# Fitting a minibinder to a Solirubrobacterales transcriptional repressor

The starting design is a 94-residue minibinder that lays its β-strands against a transcriptional repressor from Solirubrobacterales, possibly one domain of the full protein. All structures and binding effects here are predicted by computer, and none is measured.

Target sequence: MAHMAHEGWLEHANAVLRGAGLRASAGRSAVVELLGRQSCLLTAQEIADRLRETHSAGSTATVYRALETLHELGLVRRFDSGEGVARYEPVDPSGDHHHHVVMEDSGDVVPFEDPELERAIEGLGERLGLVVTSHDIILRARPALDSG

Starting binder: GFKLPGIEIEPIFPNFENPEEVEVFVLKDEKGDINIFVEYEYADIKSIEVKDNKVIVYYDGGDAVAIKFASEKIVDVEVVEEDENSVHIRLKLR

Backbone model:
């Protein structure tokens, strides 16, 4: 599934922020605009590196604060991929659910969806007598190559 | 970086002791529009003006941030969102 670009998530994010009554912030607005242009997981540092400013004081702290607010409002998802480094991505307003593969050879993070996996998770919930309310799956993998 | 060719930011800070406290972020979006985000926590925005091919953000007390472009002309300007001390401006260059 190709992620909807910029416009859908940005419109959603701006509506949620207005509904929360939050004061507008140049730093948070810049983070929101940047995230609406991306479809991949970024660390807070990668986000900060992509946001250049005329004065650098406080820009890293601004990014962390913005991401915390966006996460508390459900606008971004935070993944701890191990090694103590969190990555962030926009939460699709359509409710589409996807998972990620971390490629061990490159560090790339590749999204995927698998309806068969989703059905298996639902089936597991039924067998356990549970209603599964959420799940997050991160695979760690390398290409299936014999000579690398 | 987000530093764009031809973008020159010339803050005008009469009587400012520490002008580095003004934060300006600049992004070019996928439509080619320039997005400018300006914030200064210690004063409220009084007005925003386009004059002499500059976008000028005036603060209470007479301080201003002017954003000038070296060779391109500002053809459209939109205030996308404004609060008491921050603003998001979107513009096109010709």
């Amino acid at each position: 599934m190709a992620h909807m670009a910029h416009e859908g998530w940005l419109e959603h994010a701006n509506a949620v922020l207005r509904g929360a009554g939050l004061r507008a912030s140049a730093g948070r607005s810049a983070v929101v605009e940047l995230l609406g242009r991306q479809s991949c997981l970024l660390t807070a540092q990668e986000i900060a590196d992509r946001l250049r400013e005329t004065h650098s004081a406080g820009s890293t702290a601004t990014v962390y604060r913005a991401l915390e607010t966006l996460h508390e409002l459900g606008l971004v998802r935070r993944f701890d991929s191990g090694e103590g480094v969190a990555r962030y991505e926009p939460v699709d307003p359509s409710g589409d659910h996807h998972h990620h593969v971390v490629m061990e050879d490159s560090g790339d993070v590749v999204p995927f969806e698998d309806p068969e996996l989703e059905r298996a998770i639902e089936g597991l919930g039924e067998r356990l007598g549970l209603v599964v309310t959420s799940h997050d799956i991160i695979l760690r993998a390398r290409p299936a190559l014999d000579s690398g | 970086g987000f530093k764009l060719p031809g973008i020159e930011i010339e803050p005008i800070f009469p009587n400012f002791e520490n002008p580095e406290e003004v934060e300006v972020f600049v992004l070019k979006d996928e439509k080619g529009d320039i997005n400018i985000f300006v914030e200064y926590e210690y004063a409220d925005i009084k007005s925003i003006e386009v004059k002499d091919n500059k976008v000028i953000v005036y603060y209470d007390g007479g301080d201003a941030v002017a954003i000038k472009f070296a060779s391109e002309k500002i053809v459209d300007v939109e205030v996308v969102e404004e609060d008491e001390n921050s603003v998001h401006i979107r513009l096109k260059l010709r």

The binder's Phe25, Leu27 and Phe37 cover a target helix running through Ala26, Ala30 and Glu33, while its Val24 pairs backbones with the target's loop residue Thr54. Binder Glu39 hydrogen-bonds to the backbone of target Ala26, and binder Arg90 forms a salt bridge with target Glu33.

Each variant is built on the best design so far, called the reference, and compared with it.

## The third strand and the N-terminus

F25K, L27S and K28Y versus the reference: a large predicted advantage to the reference. The variant cannot be placed reliably. Binder Phe25 lies over target Ala26, Gly27 and Ala30, and binder Leu27 meets target Leu51. Polar replacements probably suit this surface poorly, though changing binder Lys28 may also disturb its backbone hydrogen bond to target Arg37.

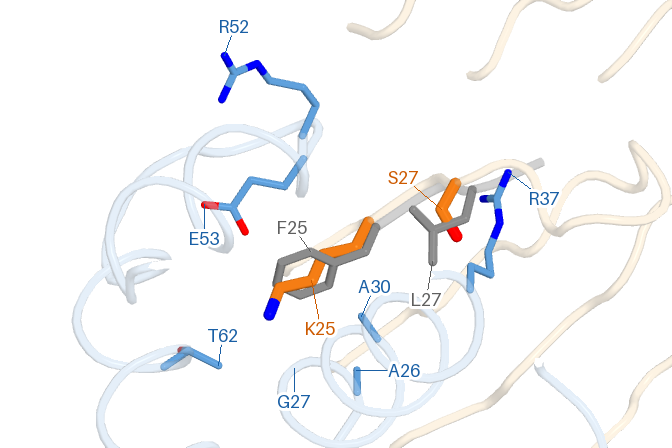
F25K and L27S overlaid on the earlier pose near target Ala26, Gly27 and Ala30, with old side chains gray, new ones orange and target residues blue. The close-ups each come from a single predicted structure, whose polar contacts are dashed; the text follows the consensus of the predictions, so the two can differ.

F2Q, V22T, D29R and E30D are, in short, predicted to be far worse. No clear pose emerges. Binder Phe2 had rested against target Leu34 and Arg50. Reversing the charge at binder position 29 might relieve repulsion from target Glu33, but could introduce it with target Arg37.

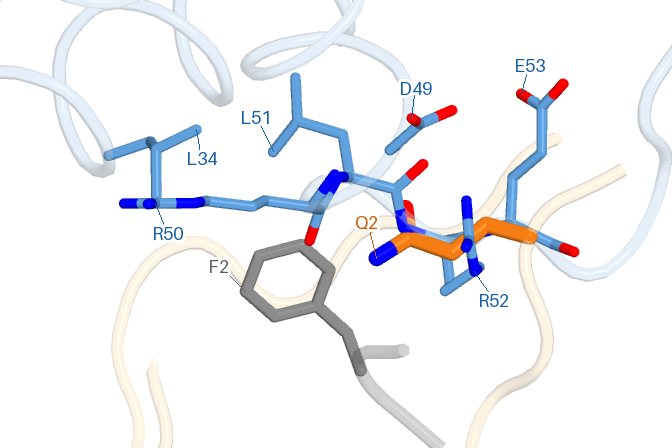
F2Q overlaid on the earlier pose near target Leu34 and Arg50.

The variant with V22M and S86T is predicted to bind much less tightly, and its placement is uncertain. Both original residues only graze the target, so their contacts do not explain the loss.

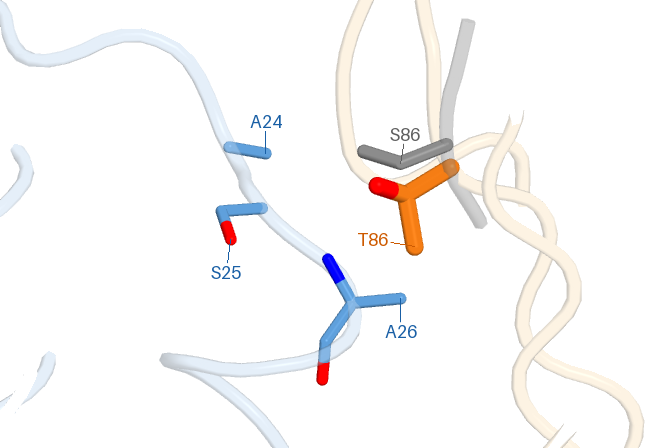
S86T overlaid on the earlier pose beside target Ala24, Ser25 and Ala26.

G1E and F2Q against the reference give a predicted tie. Neither new residue holds a steady contact, and binder Val24 stops resting on target Thr54. Phe2 thus looks dispensable, and F2Q alone is unlikely to explain the earlier four-substitution loss.

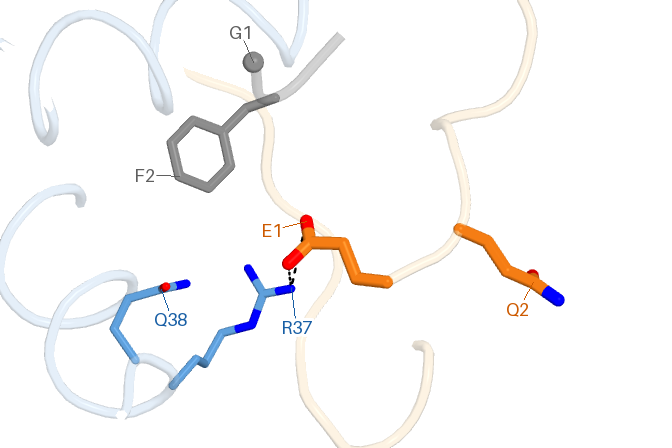
G1E and F2Q near target Arg37 and Gln38, with the old binder overlaid on the new pose.

For F2L, V24I, E81K and H88L, the prediction in a word is worse. The pose becomes unreliable. Isoleucine might crowd the backbone pairing with target Thr54, but no substitution is tested alone.

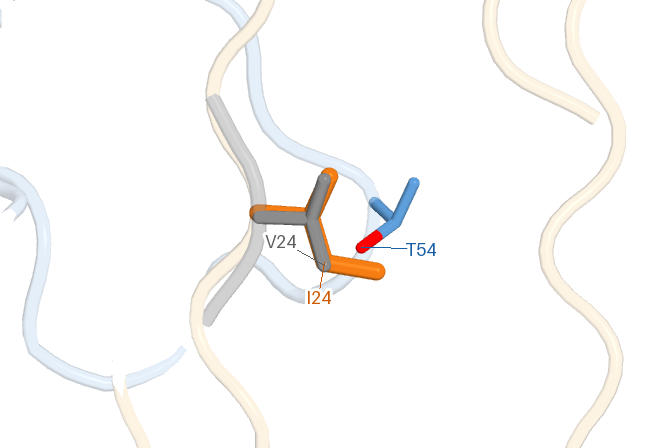
V24I overlaid on the earlier pose beside target Thr54.

## Around the target's Ala24 and Ser25

The variant with P19F and S86F is predicted to bind more tightly, and becomes the reference. Binder Ser86 only brushed the target, whereas Phe86 spreads across target Ala24, Ser25, Ala26 and Ser29. Such small residues plausibly leave room for a flat ring. Binder Phe19 also gains side-chain contact and a backbone hydrogen bond with target His55, so either substitution may contribute.

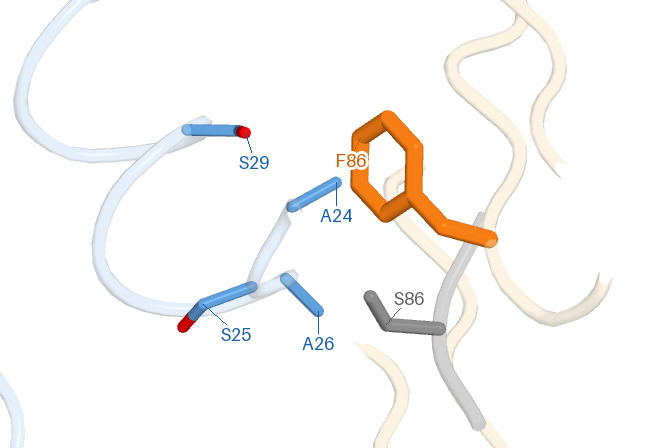
S86F beside target Ala24, Ser25, Ala26 and Ser29.

Comparing N85R and F86A with the reference, the predicted advantage goes to the reference. Binder Ala86 hardly reaches target Ala24, and binder Arg85 brings positive charge near target Arg23. Lost coverage and repulsion may both count, and new hydrogen bonds from binder Glu82 and Asp83 do not compensate.

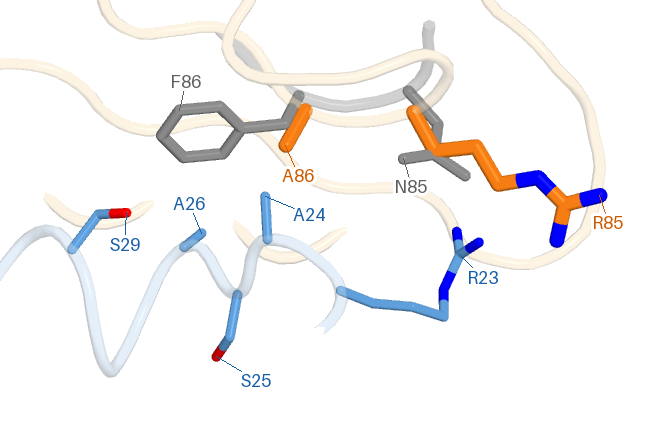
F86A and N85R near target Arg23, Ala24, Ser25 and Ala26.

L27N, E30W, F86D and R90S can be summed up as far worse in prediction. No dependable pose remains. Two hydrophobic contact residues turn polar, and the arginine that bridges to target Glu33 disappears.

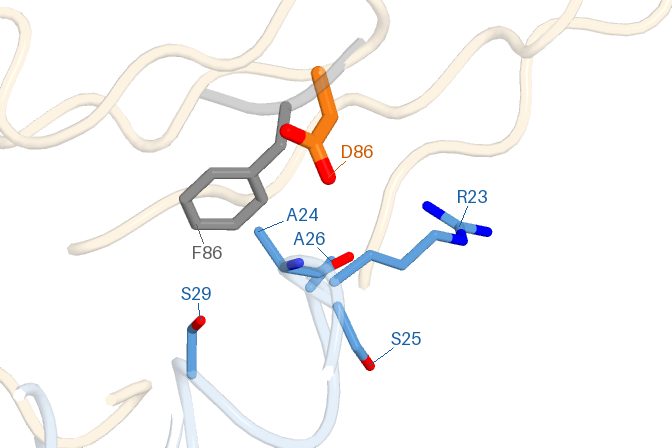
F86D overlaid on the earlier pose near target Ala24, Ser25, Ala26 and Ser29.

## Around the target's Ala26

With I9H, E39L and H88Y, the binder is expected to hold much less tightly. Its position is unresolved. In the reference, binder Glu39 bonds to the backbone of target Ala26 and forms a salt bridge with target Arg23, and a leucine side chain can do neither. The other substitutions alter residues touching target Thr54 and Glu33.

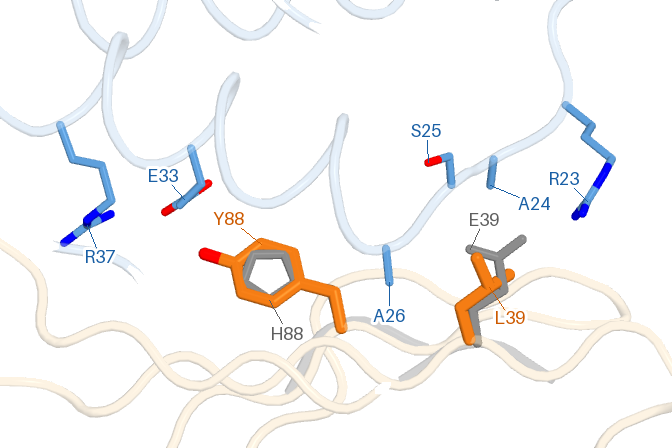
E39L and H88Y overlaid on the earlier pose near target Arg23, Ala26 and Glu33.

F25W, E30M and E39F versus the reference: the prediction strongly favors the reference. Again no trustworthy pose appears. The binder loses its Glu39 carboxylate, and tryptophan may be too bulky for Phe25's place between target Gly27, Ala30 and Thr62.

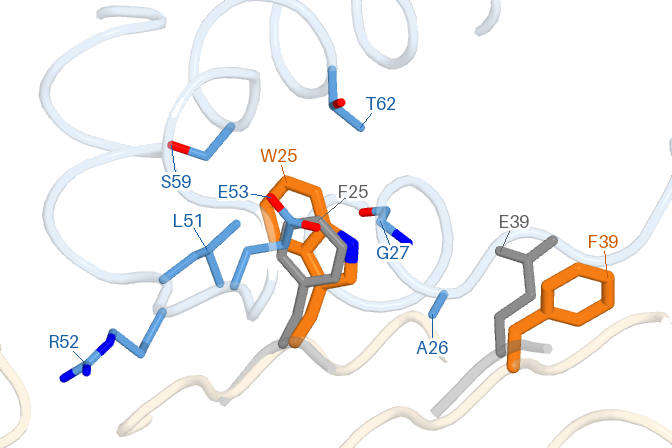
F25W and E39F near target Ala26, Gly27 and Thr62.

The short verdict on L4Y, F25W, L27M and D33N is a far worse prediction. The pose is uncertain even with binder Glu39 intact. That adds suspicion to Trp25, although the binder residues touching target Arg52 and Leu51 change too.

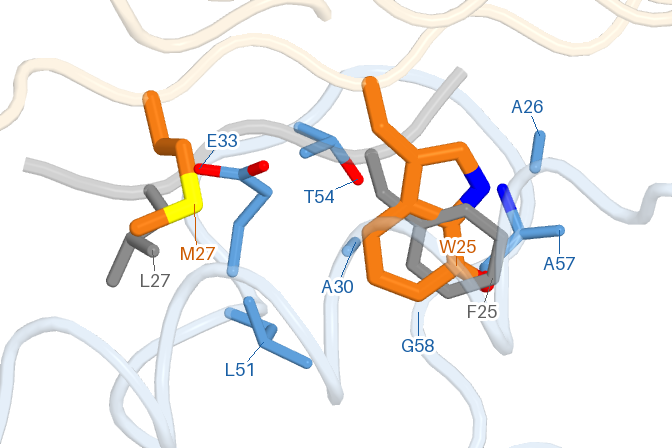
F25W and L27M near target Ala26, Ala30, Glu33 and Leu51.

## The face toward the target's Leu34 and Arg37

The variant with P5D, L27F and K31W is predicted to bind more tightly, and is carried forward as the reference. Binder Phe27 keeps leucine's contacts with target Glu33, Leu34 and Leu51. Binder Lys31 had put positive charge near target Arg37, whereas Trp31 lies against it, plausibly trading repulsion for a favorable ring–arginine contact.

Nearby, binder Asp33 gains a salt bridge with that arginine, and binder Glu30 hydrogen-bonds to target Ser39. Binder Asp5 has no steady partner, and binder Phe19 no longer leans on target His55.

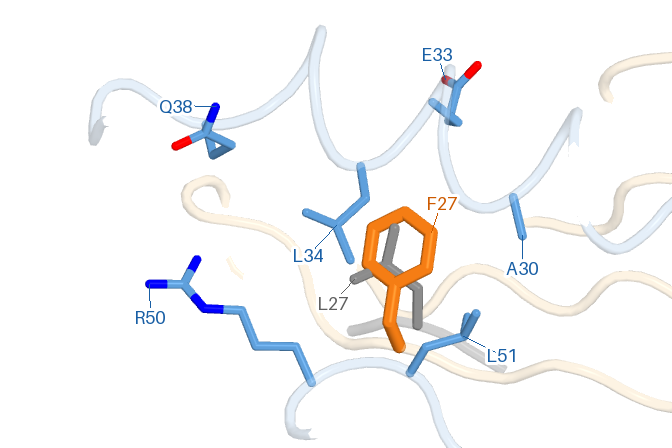
L27F among target Ala30, Glu33, Leu34 and Leu51.

V24I, F27L, G61D and F86S against the reference leave the reference far ahead in prediction. The variant has no well-defined pose. It removes both aromatic rings gained at binder positions 27 and 86 and revisits Ile24, so the cause cannot be narrowed down.

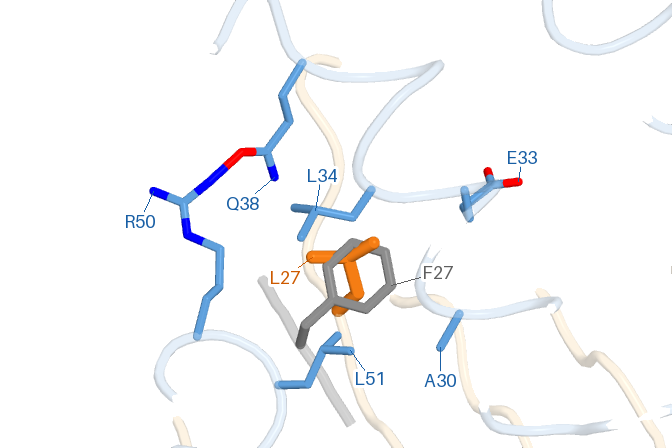
F27L among target Ala30, Glu33, Leu34 and Leu51.

P11T, F25Y, F86Q and R90Y are, put briefly, predicted to be far worse. Placement is again doubtful. Tyrosine's hydroxyl may fit poorly in Phe25's snug site, but the binder also gives up its Phe86 ring and its salt bridge to target Glu33.

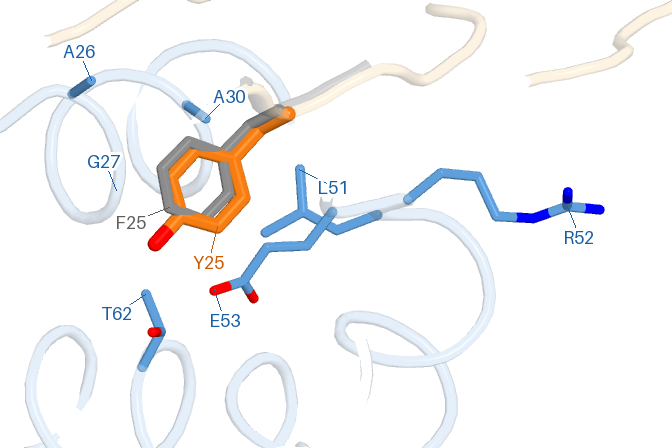
F25Y overlaid on the earlier pose near target Gly27, Ala30, Leu51 and Thr62.

## The loops and their neighboring strands

The variant with F13Y, V24M, E30D and N35Q is expected to bind more tightly, and takes over as the reference. Binder Asp30 keeps glutamate's hydrogen bonds to target Ser39 and adds a salt bridge with target Arg50, perhaps because the shorter side chain positions its charge better. E30D also appeared in an early losing variant, so any benefit may depend on context.

Binder Gln35 rests on target Glu33, which asparagine only skimmed. Binder Met24 preserves the pairing with target Thr54, and binder Tyr13 makes no lasting contact.

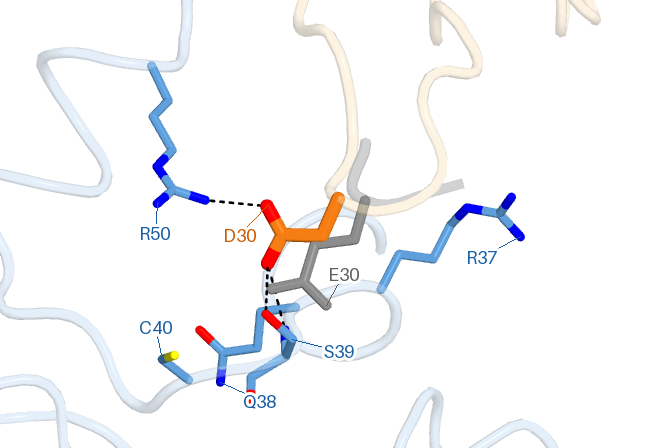
E30D near target Gln38, Ser39 and Arg50.

P14L, Y42G and K73R versus the reference: a predicted draw, so the reference stays. These binder loop positions have no steady target contact before or after. Binder Trp31 picks up a contact with target Glu7, without evident benefit.

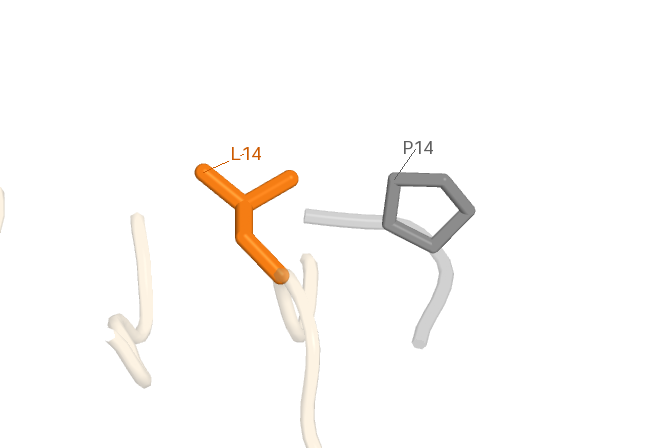
P14L with the old binder overlaid on the new pose and no target residue close enough to draw.

For D5E, F25L, D30N and E39Y, the predicted verdict is far worse. No convincing pose is found. The binder loses its ring at position 25, the charge that pairs with target Arg50 and the carboxylate that bonds to target Ala26, and any of these could matter.

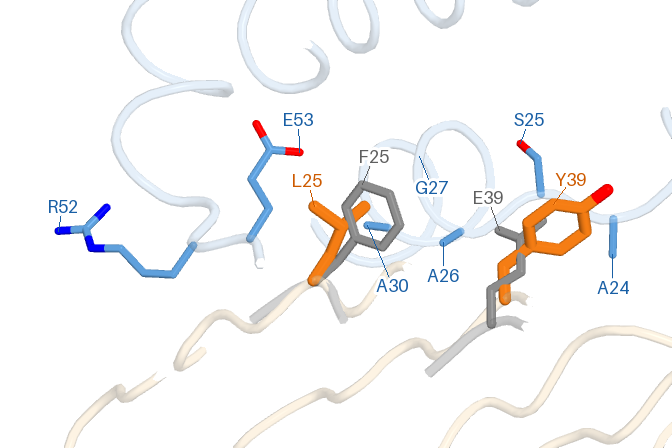
F25L and E39Y near target Ala26, Gly27 and Ala30.

## What this target wants from a binder

The best design carries P5D, F13Y, P19F, V24M, L27F, E30D, K31W, N35Q and S86F. It is predicted to bind far better than the start, with a confidently modelled interface.

Final binder: GFKLDGIEIEPIYPNFENFEEVEMFVFKDDWGDIQIFVEYEYADIKSIEVKDNKVIVYYDGGDAVAIKFASEKIVDVEVVEEDENFVHIRLKLR

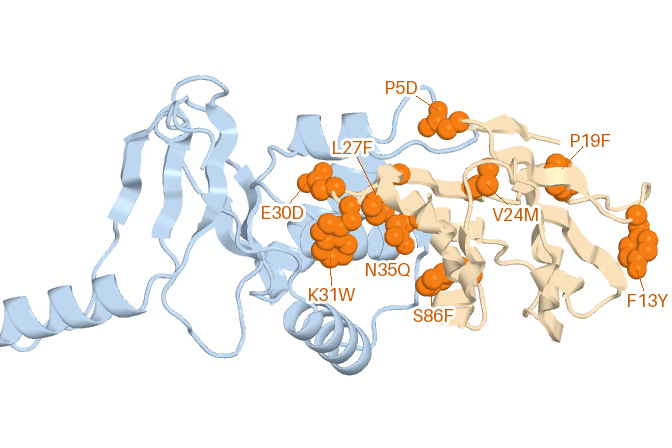
The final complex, with the target pale blue, the binder pale orange and side chains that differ from the start as orange spheres.

The predictions favor phenylalanines at binder positions 25, 27, 37 and 86, covering the target from Ala24 to Leu34 and reaching Leu51. Every variant replacing Phe25 or Phe86 fares worse, though always with other substitutions present, and Phe37 is never varied. Along the edge, binder Met24 and Val26 pair backbones with target Thr54 and Arg52.

Around this core, the predictions favor complementary polar groups. Binder Asp29 and Asp33 meet target Arg37, with binder Trp31 alongside. Binder Asp30 engages target Ser39 and Arg50, binder Glu39 bonds to the backbone of target Ala26, and binder Arg90 pairs with target Glu33.

The same predictions argue against small or polar residues in place of the core rings, against replacing Glu39 with a hydrophobic or aromatic residue, and against adding positive charge near target Arg23 or Arg37. Changing only loop positions that lack target contact brings no predicted gain.